Shaping a nanobody against ComFB

How does a binder cover a hydrophobic patch whose rim is full of charge? That is the problem posed by this largely helical site on ComFB, a late competence development protein from Bacillales, where phenylalanine, leucine and isoleucine sit among arginines and acidic residues.

The target sequence is: MSQPILVNVTEEIVRGLVSFLLRGPEYQTFCKCEICEFDTVAIALNALPSKYVTFMNARDEAFKKMNTPENIELINREIIRALHVVNKYPRHE

The starting nanobody is: EVQLVESGGGLVQPGGSLTLSCAASGFTFSLNDMAWYRQAPGKKRELVAGISFIGVTLYMDSVKGRFTISRDNAKNSVYLQMNSLRAEDTAVYYCARLVLPPDSNSLEVDSWGQGTLVTVSS

This is the structural model for those sequences.
């Protein structure tokens, strides 16, 4: 029996996907400091529904269920918007 | 133990096509980002294309429009379809697993395959 957790699966997806996109040429000039990455993740997460789970097997199932064309489009759209907001209005000095 | 095994490399004429395959084992493939890198003689290993666990793709400008990365989670495999090959595509191609380490905000390669050689020559 797995140990209980408290995890937002949307947050895990967004953190990974932001890091993934920043490796590509479209965002190579965007700032990748910790503040800018966290601001990007936060802006995107605040526009997306959360998905909290309490067991590791539910986490894996939630990942699989969120992999639909509609959810992928929504997540990607909100991440791209967040990337451009942070690029235009960075909070680092 | 993570294992990544590439196949499909070979000798091909300019303008030709090849499909590379990477068979993965030892981890939950459907939850991991995957990538293809390449290394030409005397050059640094460079990213070619990536595919996230939810199917989002990225391509370096040098291959965009010619190469297509895809994955098949049921077969634990990632593929690179290479079309319109050029001499500059000659390299050893490596399959890689990308991870987001717990204490980092950046994806890193944690595992490499042994590579498969692609030679584009007239």
């Amino acid at each position: 029996m797995s140990q209980p957790i408290l995890v937002n699966v949307t947050e895990e997806i967004v953190r990974g996907l932001v890091s993934f996109l920043l490796r590509g040429p479209e965002y190579q000039t965007f700032c990748k400091c910790e503040i800018c990455e966290f601001d990007t993740v936060a802006i995107a997460l605040n526009a997306l529904p959360s998905k909290y789970v309490t067991f590791m097997n539910a986490r894996d199932e939630a990942f699989k269920k969120m992999n639909t064309p509609e959810n992928i489009e929504l997540i990607n759209r909100e991440i791209i918007r967040a990337l451009h907001v942070v690029n235009k209005y960075p909070r680092h000095e | 133990e993570v294992q990544l095994v590439e196949s499909g490399g070979g000798l091909v004429q300019p303008g030709g096509s090849l499909t590379l395959s990477c068979a993965a084992s030892g981890f939950t493939f459907s939850l991991n980002d995957m990538a293809w890198y390449r290394q030409a003689p005397g050059k640094k290993r460079e990213l070619v294309a990536g595919i996230s666990f939810i199917g989002v793709t990225l391509y370096m400008d040098s291959v965009k429009g010619r190469f297509t990365i895809s994955r098949d989670n049921a077969k634990n495999s990632v593929y690179l379809q290479m079309n319109s090959l050029r001499a500059e595509d000659t390299a050893v191609y490596y399959c890689a697993r990308l991870v987001l380490p717990p204490d980092s905000n950046s994806l890193e390669v944690d595992s490499w395959g042994q590579g498969t050689l692609v030679t584009v020559s007239s």

Every structure and outcome here comes from computation, not measurement. Numbering is sequential along each chain and follows no antibody scheme. Initially, the binder's CDR2 covers the target's Leu17 and Phe20, CDR1 meets its Asp60 and Phe63, and CDR3 lies along its Arg15 and Ser19. Each mutant is compared with the parent sequence, the best design so far.

What happens when CDR2 loses a hydroxyl, through serine 52 to alanine? The substitution is predicted to be advantageous, and this mutant becomes the parent sequence. Both side chains rest against the target's Phe20, so the likely gain is chemical: a methyl group suits an aromatic ring without the cost of burying a polar group.

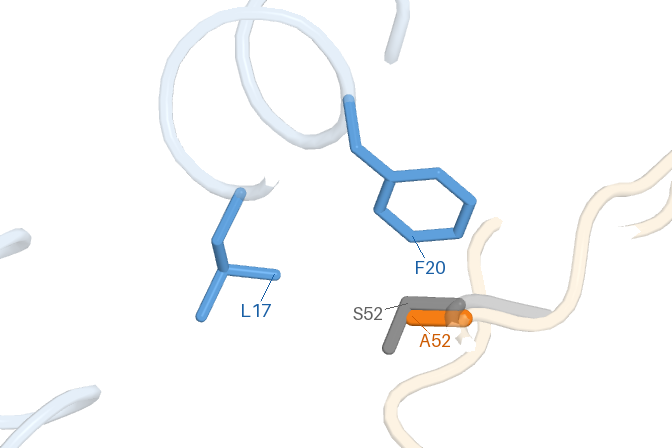
Serine 52 to alanine beside the target's Leu17 and Phe20, with the old side chain gray, the new one orange and target residues blue. Throughout, dashed lines are the polar contacts of just the one model drawn; the description keeps to bonds found in a majority of the models.

What about proline 102 to tyrosine, in CDR3? Predicted binding is about the same, and the parent sequence stands. Proline has no steady contact with ComFB, and tyrosine only grazes the target's Arg15, while the binder's Leu31 loses the target's Lys64.

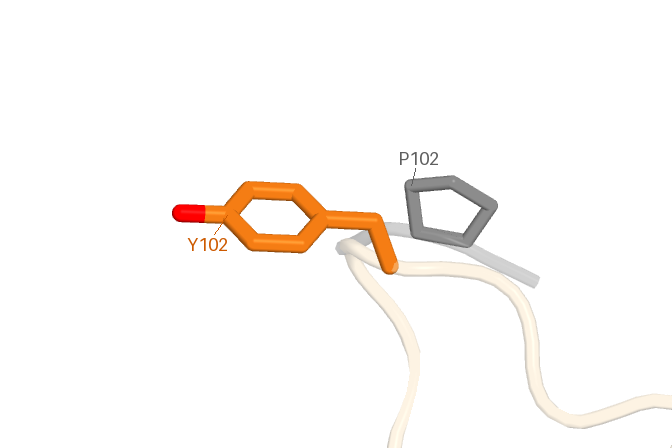
Proline 102 to tyrosine, with no target residue near enough to draw.

How does CDR2 respond to glycine 50 to lysine together with isoleucine 54 to arginine? The pair is predicted to be severely damaging. In the parent sequence, Gly50 skims the target's Phe20, and Ile54 nestles against its Leu17, Asn67 and Ile72. The mutant cannot be placed reliably. Long, charged side chains plausibly suit these mostly nonpolar surroundings poorly, though either substitution could be responsible.

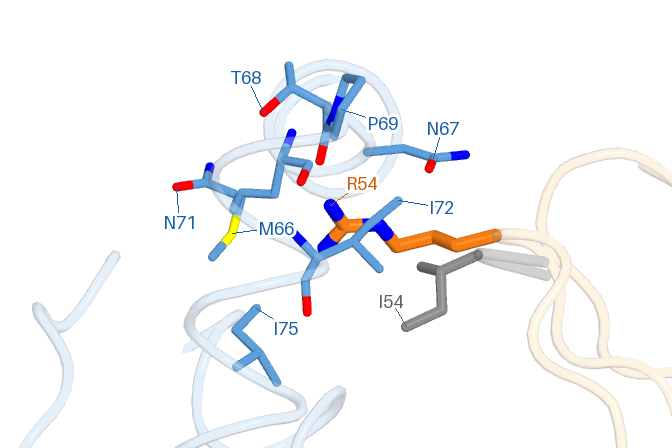
Isoleucine 54 to arginine, overlaid on the earlier pose, near the target's Asn67, Ile72 and Ile75.

Does moving a branch matter, as in leucine 107 to isoleucine? It is predicted to be tolerated, but is not kept. This CDR3 residue retains its backbone hydrogen bonds to the target's Ser19 and Arg23, which need no particular side chain. It still lies against the target's Phe20, trading packing at Gly16 for Arg23.

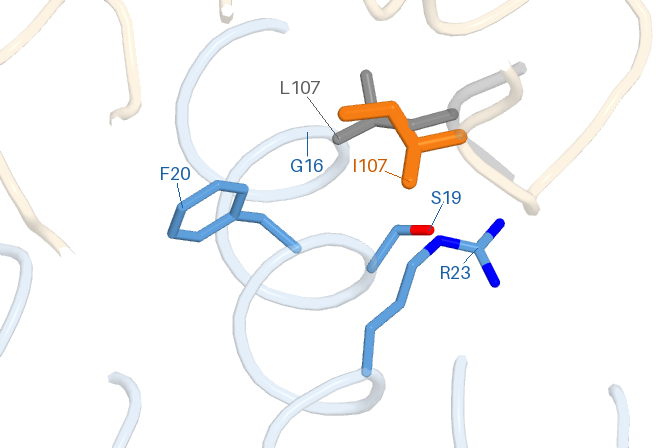
Leucine 107 to isoleucine among the target's Gly16, Ser19, Phe20 and Arg23.

And serine 30 to glycine, in CDR1? The prediction is neutral, leaving the parent sequence in place. Neither residue holds a steady contact with the target, so there is probably little to lose.

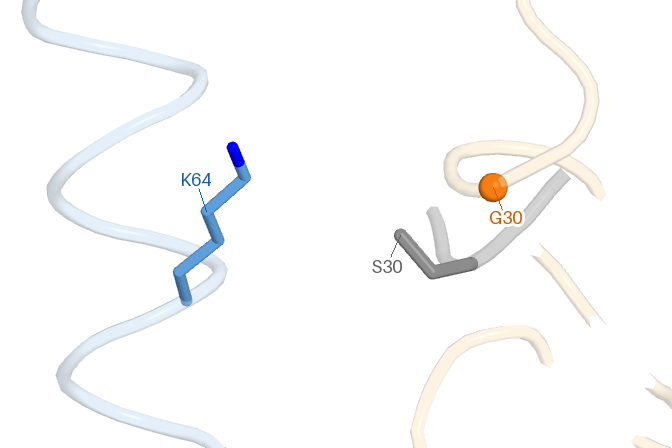
Serine 30 to glycine near the target's Lys64.

What follows from isoleucine 54 to methionine plus leucine 107 to tryptophan? This mutant is predicted to bind far worse. Ile54 had fitted against the target's Leu17, Asn67 and Ile72, and Leu107 against its Gly16, Ser19 and Phe20; now no dependable complex emerges. Tryptophan may be too bulky so near the helix, but methionine's share cannot be separated.

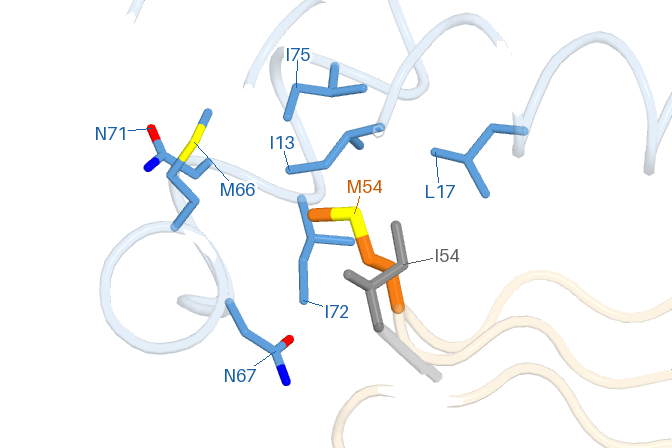
Isoleucine 54 to methionine near the target's Leu17, Asn67 and Ile72.

How does leucine 58 to tryptophan fare in CDR2? It is predicted to be highly damaging. Leucine lies against the target's Phe20 and Gly24, whereas the mutant has no trustworthy placement. Packing against glycine brings a side chain close to the target's backbone, which may leave no room for an indole.

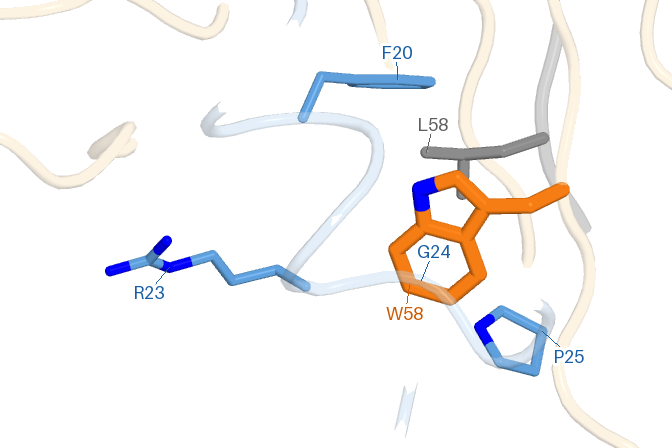
Leucine 58 to tryptophan beside the target's Phe20, Arg23, Gly24 and Pro25.

What does alanine 52 to valine do? Much worse binding is predicted. Alanine sits directly against the target's Phe20, and with valine the arrangement of the complex becomes uncertain. Since both are nonpolar, the likely explanation is a space too tight for a branched side chain.

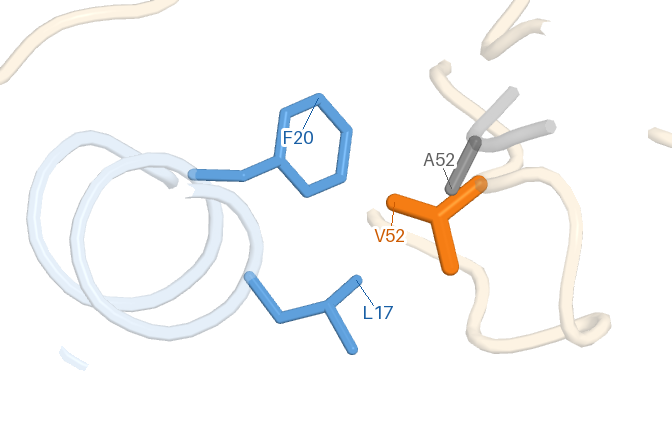
Alanine 52 to valine beside the target's Leu17 and Phe20.

What if isoleucine 54 to tyrosine accompanies glutamate 108 to tryptophan? Together they are predicted to be strongly damaging. Ile54 had occupied the patch at the target's Leu17 and Ile72, while Glu108, in CDR3, only brushed the target's Arg23. Crowding is plausible, but without a reliable structure neither ring can be singled out.

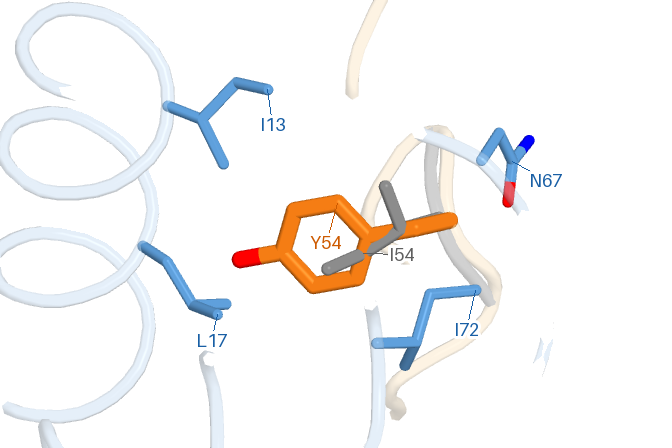
Isoleucine 54 to tyrosine, overlaid on the earlier pose, among the target's Ile13, Leu17, Asn67 and Ile72.

Does serine 104 to tyrosine make a difference in CDR3? It is predicted to be tolerated, with no gain to carry forward. A backbone hydrogen bond to the target's Arg15 gives way to a glancing touch, and the binder's Asn105 loses the target's Phe38. Those contacts appear dispensable here.

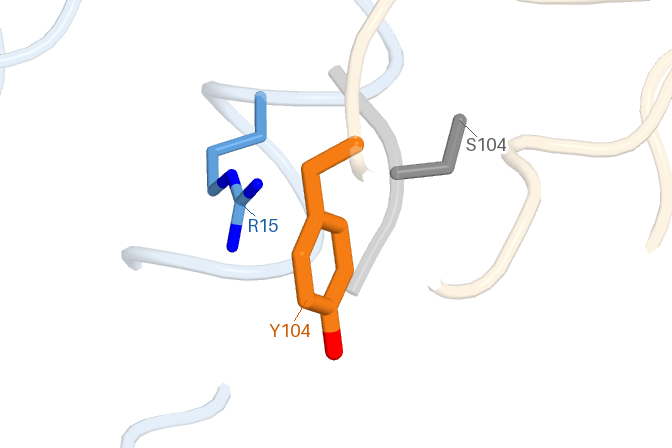
Serine 104 to tyrosine beside the target's Arg15.

What comes of leucine 31 to isoleucine with leucine 58 to isoleucine? The mutant is predicted to bind better and becomes the parent sequence, retaining Ala52. In CDR1, Ile31 keeps the target's Asp60 and Lys64 and adds its Phe63. Ile58 keeps the target's Phe20 and Gly24 and adds its Arg23. Elsewhere, the binder's Phe53 gains a backbone hydrogen bond to the target's Asn67, and the binder's Leu98 reaches the target's Phe20, although framework Tyr37 loses its hydrogen bond to the target's Arg23. Branching nearer the backbone may seat the loops more snugly, but neither substitution earns the credit alone.

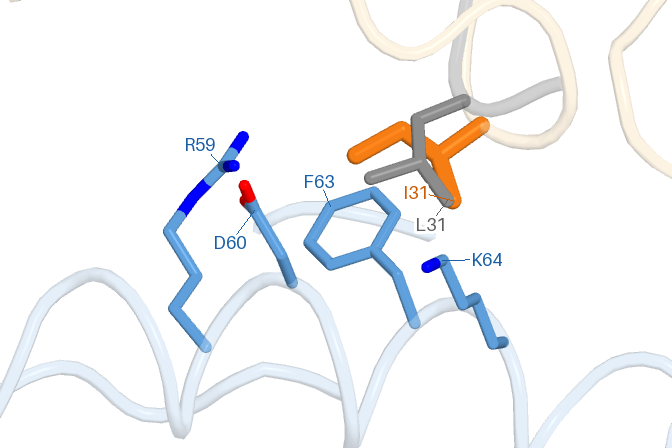
Leucine 31 to isoleucine among the target's Arg59, Asp60, Phe63 and Lys64.

What comes of isoleucine 51 to phenylalanine with isoleucine 54 to leucine? Predicted binding hardly moves, and neither is adopted. Position 51 only skims the target's Phe20 either way. Leu54 keeps the target's Ile72 and exchanges its Leu17 for Asn67 and Ile75, apparently an even trade.

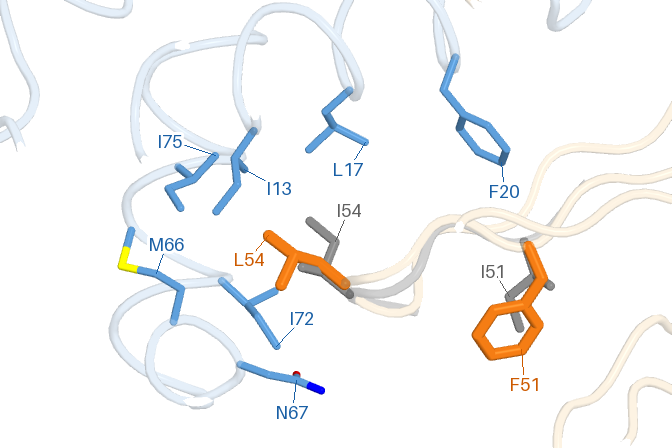
Isoleucine 54 to leucine and isoleucine 51 to phenylalanine near the target's Leu17, Phe20, Ile72 and Ile75.

How does CDR3 take leucine 100 to valine? This mutant is predicted to bind worse. Both residues lean on the target's Arg15, and the binder's Pro101 even gains a backbone hydrogen bond to it, so the contacts do not explain the loss. Perhaps the longer leucine covers arginine's hydrocarbon stem better.

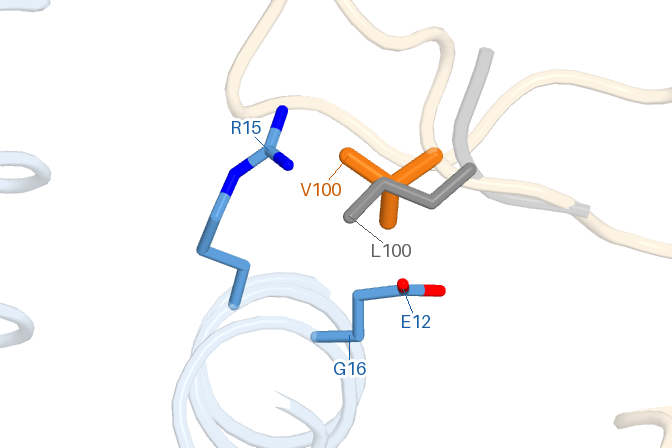
Leucine 100 to valine beside the target's Glu12, Arg15 and Gly16.

And phenylalanine 53 to isoleucine, in CDR2? The substitution is predicted to be very damaging. Phenylalanine spans the target's Ile13 and Phe63, with a backbone hydrogen bond to its Asn67. Isoleucine keeps only the Phe63 contact, and the binder's Ile31 loses the target's Lys64. The ring's reach and flat shape seem to matter beyond simple hydrophobicity.

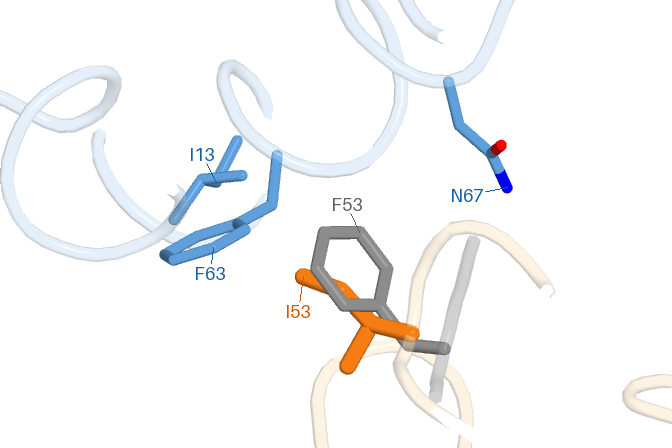
Phenylalanine 53 to isoleucine among the target's Ile13, Phe63 and Asn67.

What is the effect of asparagine 105 to tyrosine, in CDR3? It is predicted to be tolerated, and the parent sequence stays. The backbone hydrogen bond to the target's Ser19 disappears, but tyrosine remains against the target's Phe38 and reaches its Glu34, which may compensate.

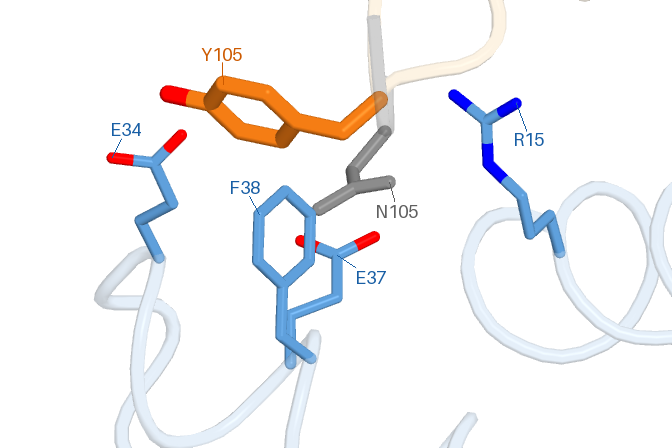
Asparagine 105 to tyrosine near the target's Arg15, Glu34, Glu37 and Phe38.

Where does isoleucine 58 to histidine lead? To far worse predicted binding. Histidine forms a hydrogen bond to the backbone of the target's Phe20 and still contacts Phe20 and Gly24, but swaps the target's Arg23 for Pro25. Meanwhile, the binder's Asp61 and Leu98 lose the target's Pro25 and Phe20, respectively. The new bond apparently cannot repay the disturbed packing, and as with tryptophan, a ring seems to fit poorly here.

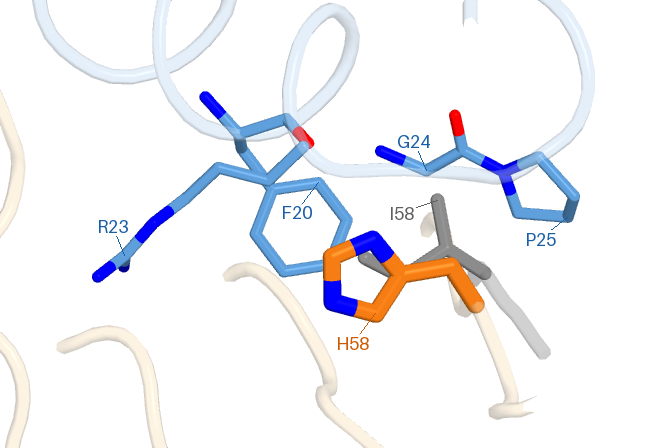
Isoleucine 58 to histidine beside the target's Phe20, Arg23, Gly24 and Pro25.

What about alanine 52 to serine alongside asparagine 105 to serine? The pair is predicted to be damaging. Ser52 returns a hydroxyl to the target's Phe20, while Ser105 gives up the target's Ser19 and Phe38 for its Glu37. The binder's Leu107 also loses its backbone hydrogen bond to the target's Arg23. The earlier preference for alanine implicates Ser52, though Ser105 may contribute.

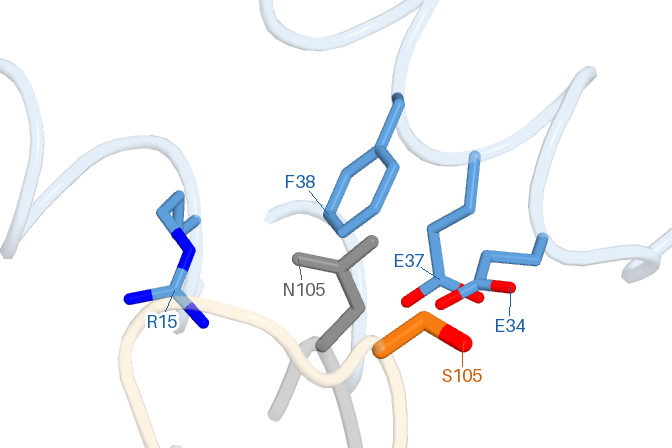
Asparagine 105 to serine near the target's Arg15, Glu34, Glu37 and Phe38.

How do isoleucine 31 to leucine and alanine 52 to glycine fare together? The mutant is predicted to bind much worse. Ile31 had met the target's Asp60, Phe63 and Lys64, and Ala52 its Phe20; no convincing arrangement replaces this. Because Leu31 served in earlier parent sequences, suspicion falls on glycine, which removes the methyl and loosens the backbone, but its effect is not isolated.

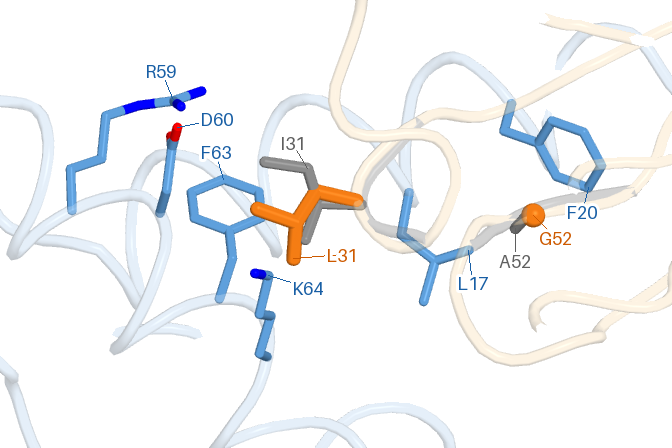
Isoleucine 31 to leucine and alanine 52 to glycine, overlaid on the earlier pose, near the target's Phe20, Asp60, Phe63 and Lys64.

What happens in CDR3 with leucine 100 to asparagine and serine 106 to threonine? They are predicted to be severely damaging. Asn100 leaves the target's Arg15 and merely grazes its Gly16, while position 106 shifts a faint contact from the target's Ser19 to Arg23. The binder's Ile31, Val56 and Ile58 also lose some packing. A need for leucine's nonpolar reach would agree with the valine result, although threonine may share responsibility.

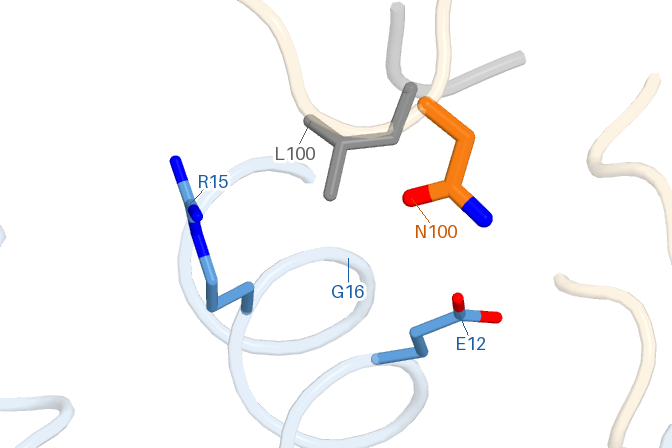
Leucine 100 to asparagine beside the target's Glu12, Arg15 and Gly16.

The best design overall carries serine 52 to alanine, leucine 31 to isoleucine and leucine 58 to isoleucine. It is predicted to bind far better than the start, with moderate confidence in the modelled interface.

Its sequence is: EVQLVESGGGLVQPGGSLTLSCAASGFTFSINDMAWYRQAPGKKRELVAGIAFIGVTIYMDSVKGRFTISRDNAKNSVYLQMNSLRAEDTAVYYCARLVLPPDSNSLEVDSWGQGTLVTVSS

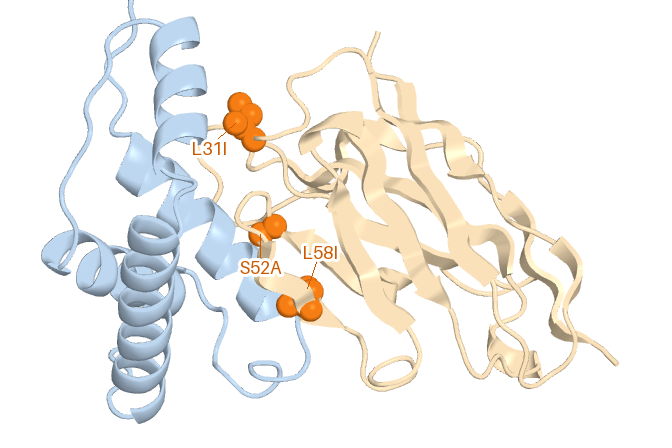
The final complex, with the target pale blue, the binder pale orange and side chains that differ from the start as orange spheres.

What, then, does ComFB want from a binder? The predictions favor closely fitted nonpolar side chains around its Leu17 and Phe20: on the binder, a small alanine at 52, isoleucine at 58 and isoleucine or leucine at 54, alongside the unvaried Val56. Toward the target's Phe63, they favor the binder's aromatic Phe53, with Ile31 nearby. In CDR3 they favor Leu100 against the target's Arg15, and leucine or isoleucine at 107, whose backbone hydrogen bonds to the target's Ser19 and Arg23.

The predictions argue against a hydroxyl or a branch at binder position 52, rings at 58, losing the ring at 53 and shortening 100. Positive charges in CDR2 and extra bulk at 54 or 107 also look risky, though that evidence comes only from paired substitutions. Tyrosine at 102, 104 or 105 is predicted to be tolerated but adds nothing, so precise fit at the center of this site appears to count for more than added surface at its edge.